A small protein surface that mixes acidic and basic side chains with exposed backbone poses a hard chemical problem: a partner must repay the cost of stripping water from polar groups, with little hydrophobic surface to help. Here the target was a helix-hairpin-helix domain-containing protein from Gammaproteobacteria, and the binder an antibody Fv.

Target: MKNLLKSLTLAISVLMASFSWASANEVNINTADAVTIAEVLTGVGEAKAKAIIAYRDEHGDFTSIEQLLEVKGIGEGTLNKNEGKIVVK

Starting binder: VH: EVQLLESGGGLVQPGGSLRLSCAASGFTVEDAEMNWVRQAPGKGLEWVSSIDWDDGSTYYADSVKGRFTISRDNSKNTLYLQMNSLRAEDTAVYYCAGLDDDENEHVWGQGTTVTVSS VL: DIQMTQSPSSLSASVGDRVTITCRSSQRTGIFLNWYQQKPGKAPKLLIFVASYLQSGVPSRFRGSGSETDFTLTISGLQPEDSATYYCQQGRVGSRTFGGGTKVEIK

Co-folded model of the target and the binder:
């Protein structure tokens, strides 16, 4: 039972991660967590992903992609590299 | 405090070569998208070449492909443009321009003049 | 290279006028379009990037709009110091092509 449950948990985690990567050509910047943001967005590591979360926690949901320029470390080039990956809902 | 200073311009004959330099201060060339932009006398701005900050990929305008090479020396914080097989139509002021993505900062130099003439 | 068609090539207007300059890209550029101002003998100055984002220190009378292939720079309440040549530049990864420029003169 323990080994079967561990195997099922691992298989679910791997499937969830694979599904996440296969289906996550996009990330909703208003709902995604820092781990997902950092995995999907090029040039956005853990620190920058946390800065995005902190910004939206302080200022509310993003209303446009270019508003991400207000986040420290997020520049025009980062937005350009991630064109088509960022959803603002 | 942030400055780009171009040098290496001058008078050269057709078919000759020049290397332009762009020394950066107040930001790091390696972390910036760097560009060369030129302007012929009385004409508009023409993009020449870029080097990307992320992976160092290089891009060239069709008019200069195969003749010009953009490069950087990160230890000297300096951008270069090697110009070979120069033609009269390459006569221009050459500007160095940078975009520091982390600081979202756009910087232009004052230009260096290249004259290609017999 | 992506071609950028800018119009008009020149215009003459009075102080206080609203001026509109258009830029069309031969290929989609998304929101990645810049607007520059250049005065004679000077390096270009960035006004607007990412189609509509105003550069720090640029007066709010400058406004950028548009996306994909069609872009507009608007100057509301033209001032004498706005006499210059204006350039659009597509900013998509790869080439950074400029438009042909629009010379703005004060009557």
């Amino acid at each position: 039972m323990k080994n079967l449950l561990k195997s099922l948990t691992l298989a679910i985690s791997v499937l969830m991660a694979s599904f996440s990567w296969a289906s996550a050509n996009e990330v909703n910047i208003n709902t995604a967590d820092a781990v997902t943001i950092a995995e999907v967005l090029t040039g956005v590591g853990e620190a920058k992903a946390k800065a995005i979360i902190a910004y939206r926690d302080e200022h509310g949901d993003f209303t446009s992609i270019e508003q991400l320029l207000e986040v420290k470390g997020i520049g025009e080039g980062t937005l350009n590299k991630n064109e088509g990956k960022i959803v603002v809902k | 405090e942030v400055q780009l200073l171009e040098s290496g311009g001058g008078l050269v004959q057709p078919g000759g070569s020049l290397r332009l330099s762009c020394a950066a201060s107040g930001f790091t060339v390696e972390d910036a998208e760097m560009n060369w932009v030129r302007q012929a006398p009385g004409k508009g701005l023409e993009w020449v070449s870029s080097i990307d900050w992320d992976d160092g990929s290089t891009y060239y305008a069709d008019s200069v492909k195969g003749r010009f090479t953009i490069s950087r020396d990160n230890s000297k914080n300096t951008l270069y443009l090697q110009m070979n097989s120069l033609r009269a139509e390459d006569t221009a002021v050459y500007y160095c321009a940078g975009l520091d993505d982390d600081e979202n900062e756009h910087v232009w130099g004052q230009g260096t003049t290249v004259t290609v003439s017999s | 290279d992506i071609q950028m068609t800018q119009s008009p090539s020149s215009l003459s207007a009075s102080v206080g006028d609203r001026v509109t300059i258009t830029c069309r890209s031969s290929q989609r550029t998304g929101i990645f379009l810049n607007w520059y101002q250049q005065k004679p003998g000077k390096a270009p100055k960035l006004l607007i990037f990412v189609a509509s984002y105003l550069q720090s220190g640029v007066p709010s009378r400058f406004r950028g709009s548009g996306s994909e292939t069609d872009f507009t720079l608007t100057i509301s309440g033209l001032q004498p110091e706005d006499s210059a040549t204006y350039y659009c530049q597509q900013g998509r990864v790869g080439s950074r092509t400029f438009g042909g420029g629009t010379k703005v003169e004060i009557k």

All structures and effects came from a predictive model rather than measurement, and real binding may differ. Numbering runs sequentially along each chain. Binder residues carry VH or VL, and other residues are the target's.

## Variant 1

VL F32->Y, in CDR-L1, was predicted to bind more weakly than the starting design. The phenylalanine had rested against L79, N80 and E83. Tyrosine added hydrogen bonds there, but contacts shifted elsewhere, including the loss of VH W53 against G77. The new bonds perhaps failed to repay that rearrangement.

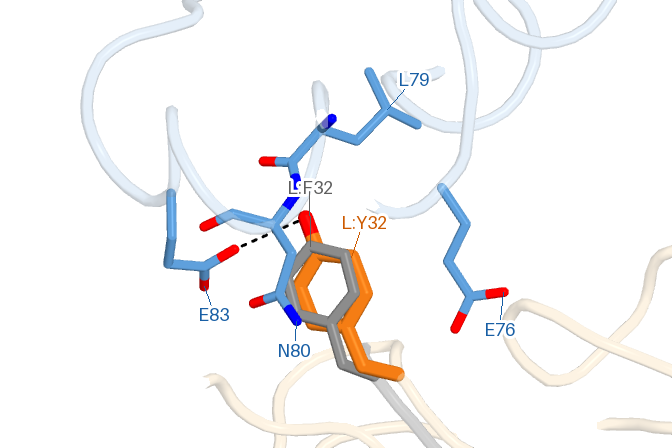
VL F32->Y beside L79, N80 and E83, with the old side chain gray, the new one orange and target residues blue. These views use one predicted model apiece and draw its polar contacts as dashes; the discussion ignores those that don't recur across predictions.

## Variant 2

VH D54->L, in CDR-H2, gave a predicted affinity gain and became the running best. Aspartate had lain against K81 without forming a salt bridge. Leucine kept that contact and reached G43, suggesting that the spot suited nonpolar packing better than an unpaired charge.

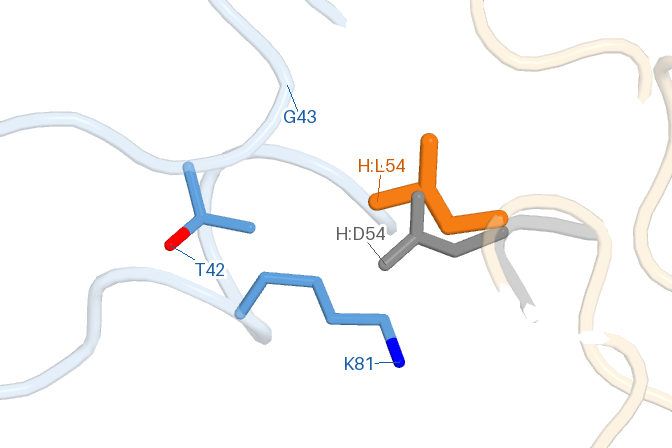
VH D54->L near T42, G43 and K81.

## Variant 3

With VH D102->E, in CDR-H3, predicted binding was about unchanged, and the running best stood. Either acid formed a salt bridge with K48, although glutamate gave up a backbone hydrogen bond to G73.

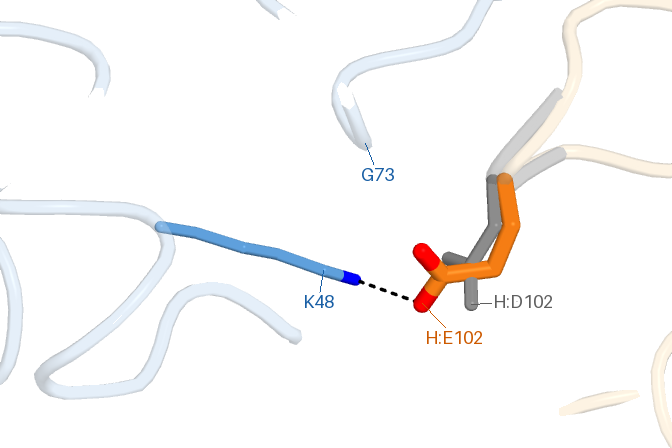
VH D102->E near K48 and G73.

## Variant 4

The VH D52->Y variant was predicted to bind far more weakly. In CDR-H2, a salt bridge to K81 gave way to simple packing, and neighbouring VH W53 lost its contact with that lysine. An aromatic ring was apparently a poor replacement for the counter-charge.

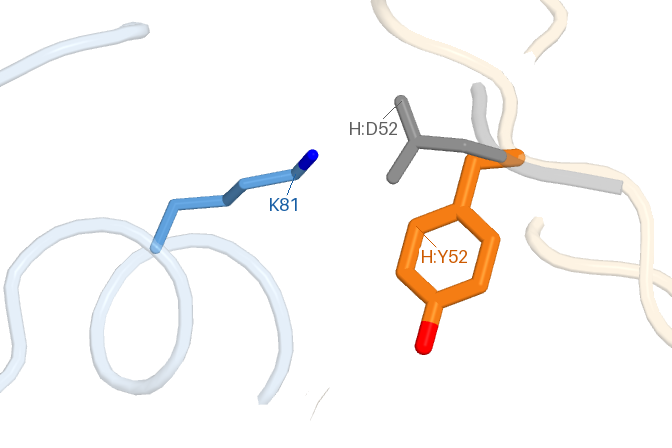
VH D52->Y beside K81.

## Variant 5

VH D52->E, VH D101->P, VH D102->W and VL F49->Y together brought a large predicted affinity loss. The K81 salt bridge survived, but tryptophan could only lean on K48, and the framework tyrosine lost touch with E76. Proline removed the carboxylate that had hydrogen-bonded to the backbone from G75 to T78. Lost polar pairing was a plausible cause, though no substitution was isolated.

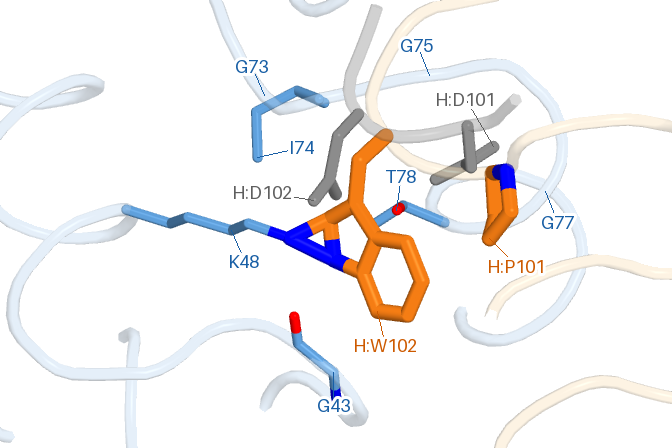
VH D101->P and VH D102->W near K48 and the G73 to T78 stretch.

## Variant 6

When VH D102->E, VH N104->H, VL F32->V and VL G91->K were combined, predicted binding improved, and all were carried forward. The CDR-L3 lysine formed a salt bridge with E76, while VL R96 lost its own. Valine touched E76 instead of L79, N80 and E83. Histidine gave up asparagine's backbone bonds to I74 and E76, and glutamate still paired with K48. A smaller neighbour may have helped the lysine reach E76, but the gain belonged to the set.

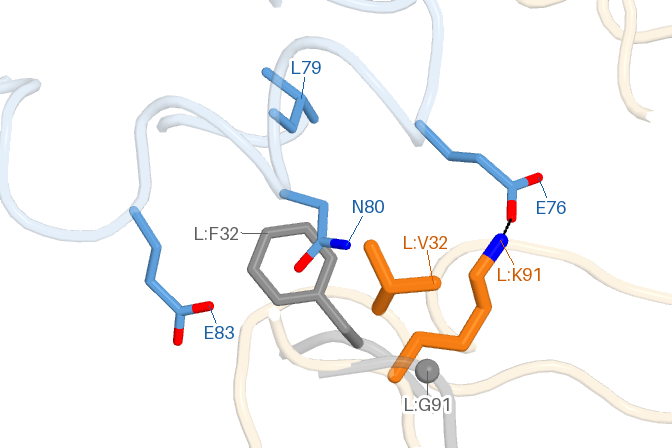
VL F32->V and VL G91->K near E76, L79, N80 and E83.

## Variant 7

The variant with VH D101->P, VH E102->Q, VL I31->T and VL R96->H was expected to bind far more weakly than the new running best. Proline kept some backbone bonding but lacked the carboxylate, and glutamine reduced the K48 salt bridge to a hydrogen bond. Threonine traded packing against I65 and L79 for bonds to E83, while VL position 96 stayed marginal. Removing both CDR-H3 acids may have been costly.

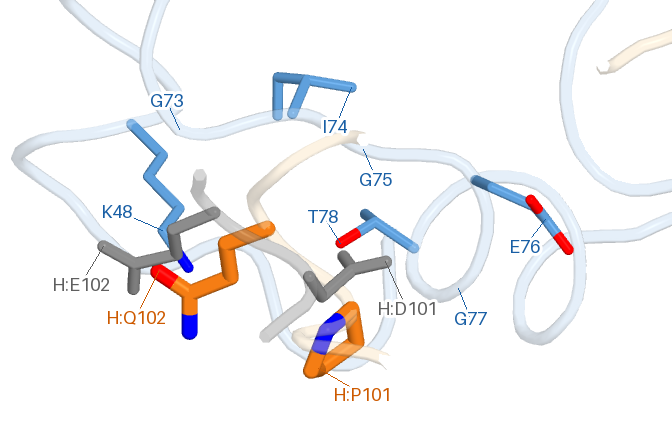
VH D101->P and VH E102->Q near K48 and the G73 to T78 stretch.

## Variant 8

VH L99->I, VL N34->I, VL Y53->Q and VL R96->K produced a large loss in predicted affinity. The isoleucines scarcely reached E76, which leucine had packed against and asparagine had hydrogen-bonded. Glutamine lost the tyrosine's hold on E66, L69 and E70, and lysine found no stable partner. The damage was probably shared.

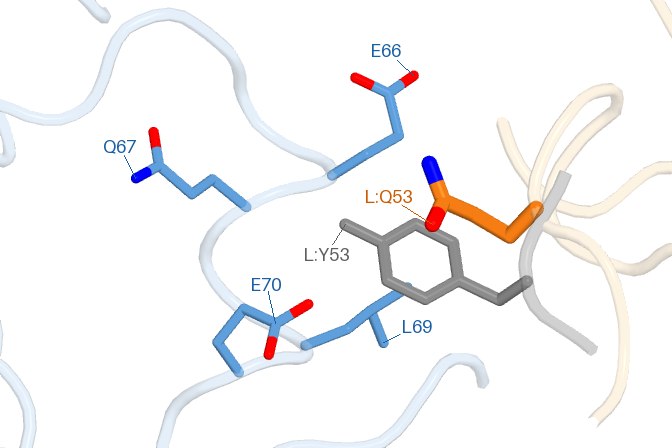
VL Y53->Q near E66, Q67, L69 and E70.

## Variant 9

After VH L99->D, in CDR-H3, predicted binding declined. Leucine had packed against E76, whereas aspartate put a negative charge beside it. Repulsion probably outweighed the contacts gained elsewhere.

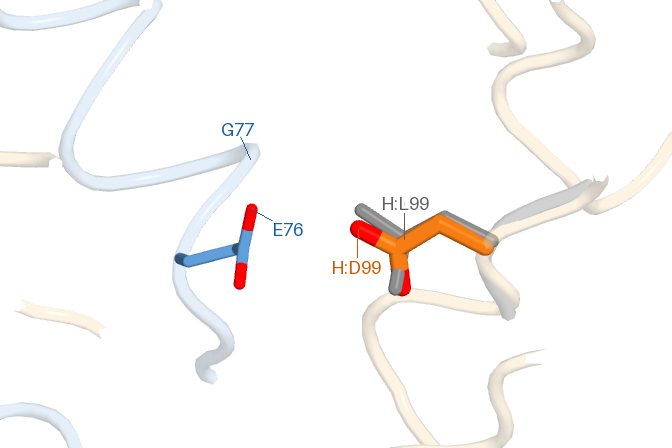
VH L99->D near E76 and G77.

## Variant 10

A binder carrying VL V32->Q, VL N34->R, VL Y53->H and VL R96->L was predicted to bind far more weakly. Glutamine bonded to N80 and arginine formed a salt bridge with E76, but VH H106 lost its bond to E76. Histidine retained only the tyrosine's L69 contact, and leucine made no lasting contact. The new polar pairs apparently could not offset these losses.

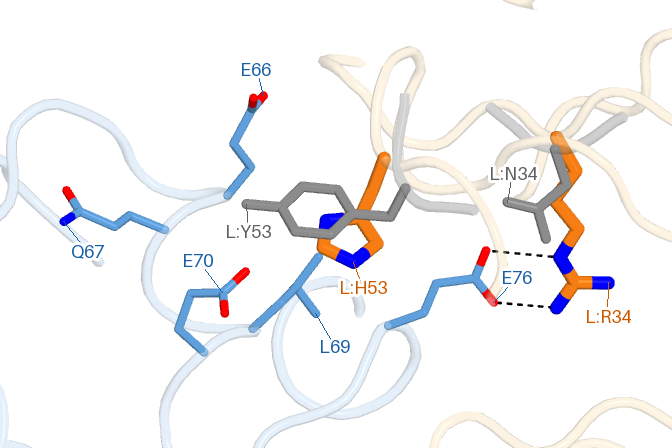
VL Y53->H and VL N34->R near E66, L69, E70 and E76.

## Variant 11

VL T29->N, in CDR-L1, yielded a predicted affinity gain and joined the running best. Threonine had only grazed E83, and asparagine made no persistent contact. In CDR-L3, VL R92 and VL R96 gained hydrogen bonds to N80, and VL V93 switched its backbone bond from N80 to E83. The benefit seemed indirect, and the contacts did not establish its cause.

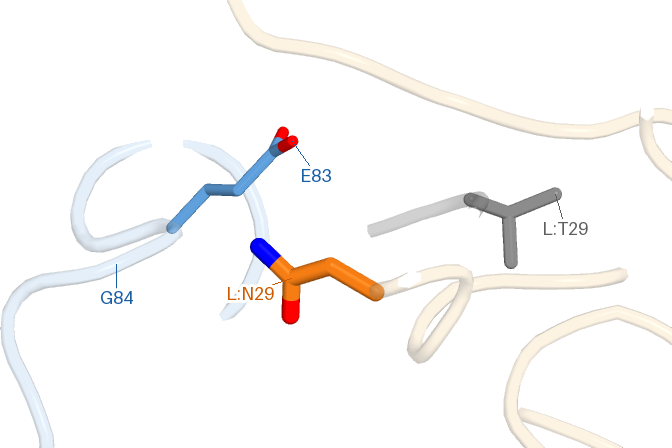
VL T29->N near E83 and G84, with the old binder laid onto the new pose.

## Variant 12

VH E103->R left predicted binding about the same and was not kept. Neither side chain engaged the target steadily, which probably explained why this CDR-H3 position tolerated a charge reversal.

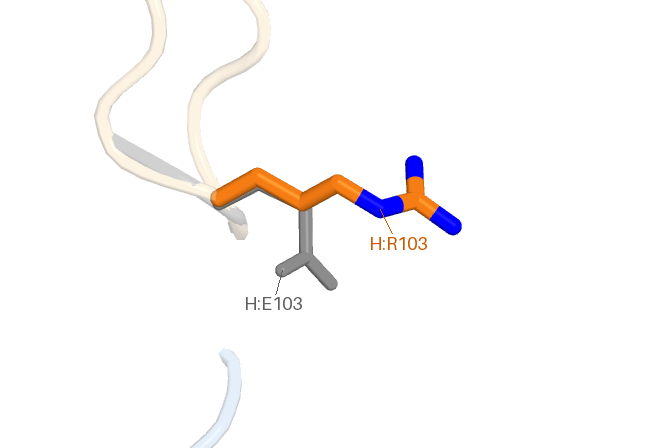
VH E103->R, with the old binder laid onto the new pose and no target residue near enough to draw.

## Variant 13

The combination of VH L54->I, VH S57->P, VH L99->I and VL Y53->L was expected to bind far more weakly. Packing against G43 and K81 persisted, but VH I99 hardly met E76, and VL L53 lacked the tyrosine's bonds to E66 and E70. Proline lost serine's faint contact with K81, and VH Y59 its hydrogen bond there. The whole pose shifted, obscuring individual effects.

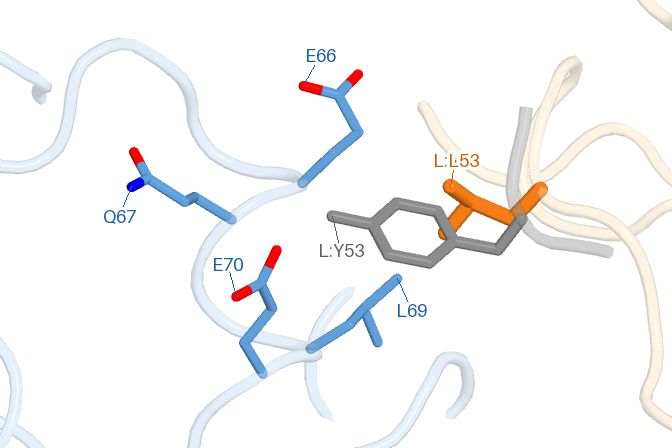
VL Y53->L near E66, Q67, L69 and E70.

## Variant 14

VH D101->Q caused a predicted affinity loss. Glutamine still bonded to G75 and T78 but lost the backbone of E76 and G77. These lay at the start of a helix, where free amide NH groups typically welcome a compact, negatively charged acceptor such as aspartate.

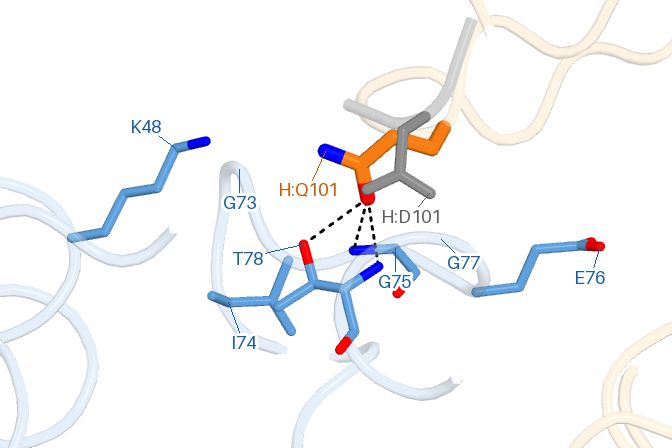
VH D101->Q near K48 and the G73 to T78 stretch.

## Variant 15

With VL V32->F, predicted binding declined. Valine had by now settled against N80, and the restored ring also covered L79 and E83. However, VL V50 and VL Y53 lost contacts with E66, and VH Y59 with K81, suggesting that bulk here disturbed the wider fit.

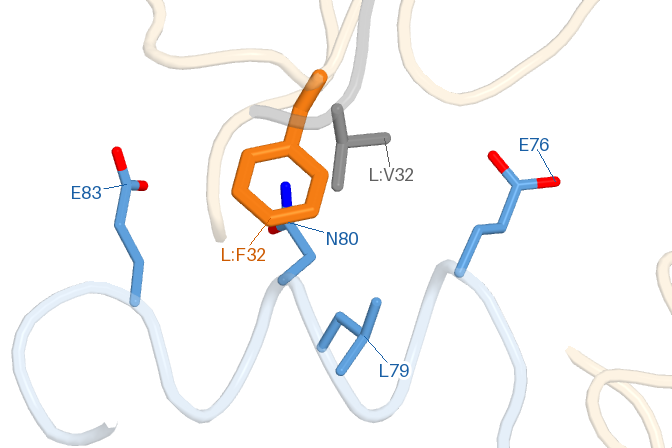
VL V32->F near E76, L79, N80 and E83.

## Variant 16

The variant with VH Y59->L, VH D101->Q, VH E102->I and VL R92->M was predicted to bind far more weakly. The original residues had made polar contacts with K81, the G75 to T78 backbone, K48 and E83, respectively. The model could not place this binder reliably, so its new contacts were unknown.

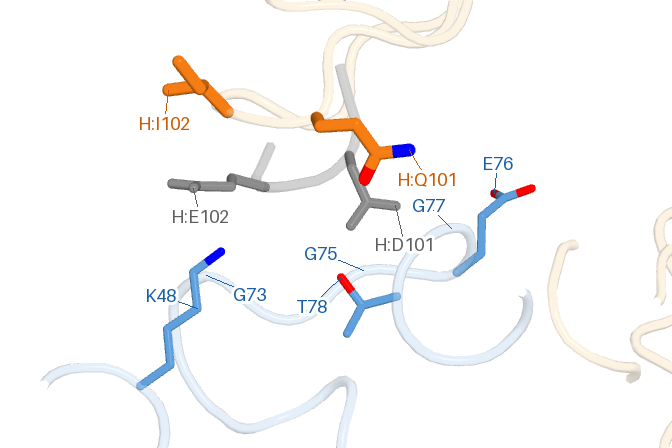
VH D101->Q and VH E102->I near K48 and G75 to T78, with the variant laid onto the earlier design's pose.

## Variant 17

VL Y53->R, in CDR-L2, gave roughly equal predicted affinity, so tyrosine stayed. Arginine kept the E66 backbone bond and the L69 packing, and turned the hydrogen bond with E70 into a salt bridge. It appeared to do much the same job.

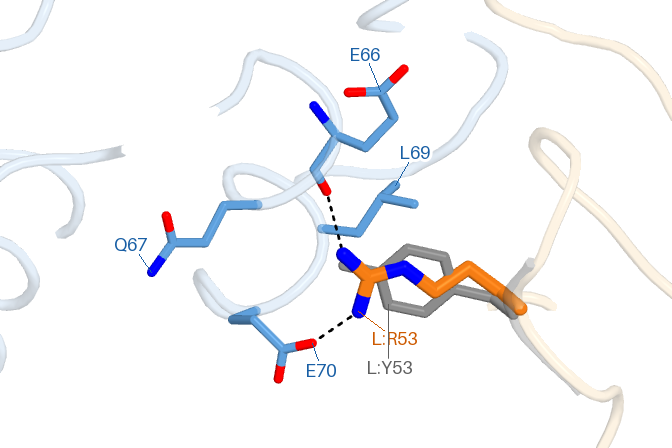
VL Y53->R near E66, Q67, L69 and E70.

## Variant 18

After VH L54->V, VH Y59->D, VH E102->D and VL N34->R, predicted binding fell sharply. Valine no longer reached G43, and VH D59 lost the bond to K81, although the K48 salt bridge held. Arginine again paired with E76 while VH L99 and VH H106 lost it, hinting at crowding.

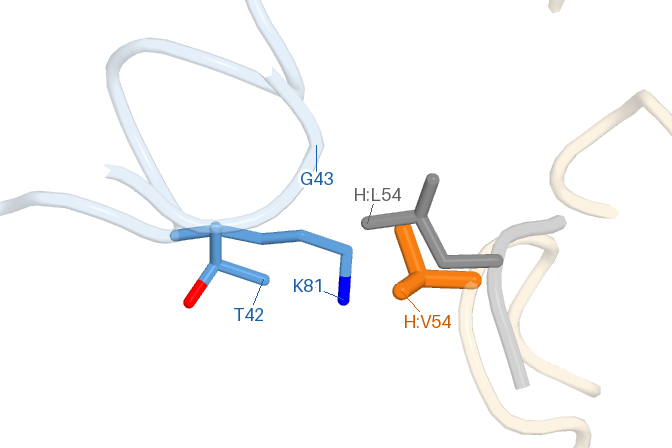
VH L54->V near T42, G43 and K81.

## What the target wanted

The best design overall was variant 11, predicted to bind far more strongly than the start. It carried VH D54->L, VH D102->E, VH N104->H, VL T29->N, VL F32->V and VL G91->K.

Final binder: VH: EVQLLESGGGLVQPGGSLRLSCAASGFTVEDAEMNWVRQAPGKGLEWVSSIDWLDGSTYYADSVKGRFTISRDNSKNTLYLQMNSLRAEDTAVYYCAGLDDEEHEHVWGQGTTVTVSS VL: DIQMTQSPSSLSASVGDRVTITCRSSQRNGIVLNWYQQKPGKAPKLLIFVASYLQSGVPSRFRGSGSETDFTLTISGLQPEDSATYYCQQKRVGSRTFGGGTKVEIK

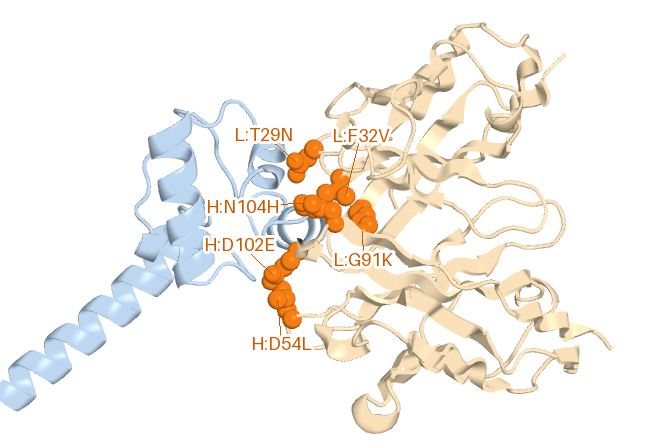
The final complex, with the target pale blue, the binder pale orange and the changed side chains as orange spheres.

The predictions favored acids at VH 52 for K81 and at VH 101 for the backbone from G75 to T78, with either acid at VH 102 facing K48. Leucine suited VH 54, against G43 and K81. E76 was held by VL K91, VL N34, VH H106 and nonpolar VH L99, while VL R92 paired with E83. VL 53 appeared to need a long hydrogen-bond donor, tyrosine or arginine, spanning E66, L69 and E70. Valine was preferred at VL 32, and asparagine at VL 29 seemed to help indirectly.

The predictions disfavored replacing the aspartates at VH 52 or VH 101 with neutral residues, placing an acid beside E76, and putting an aromatic ring at VL 32. Added contacts were no assurance of better predicted binding when established ones were lost.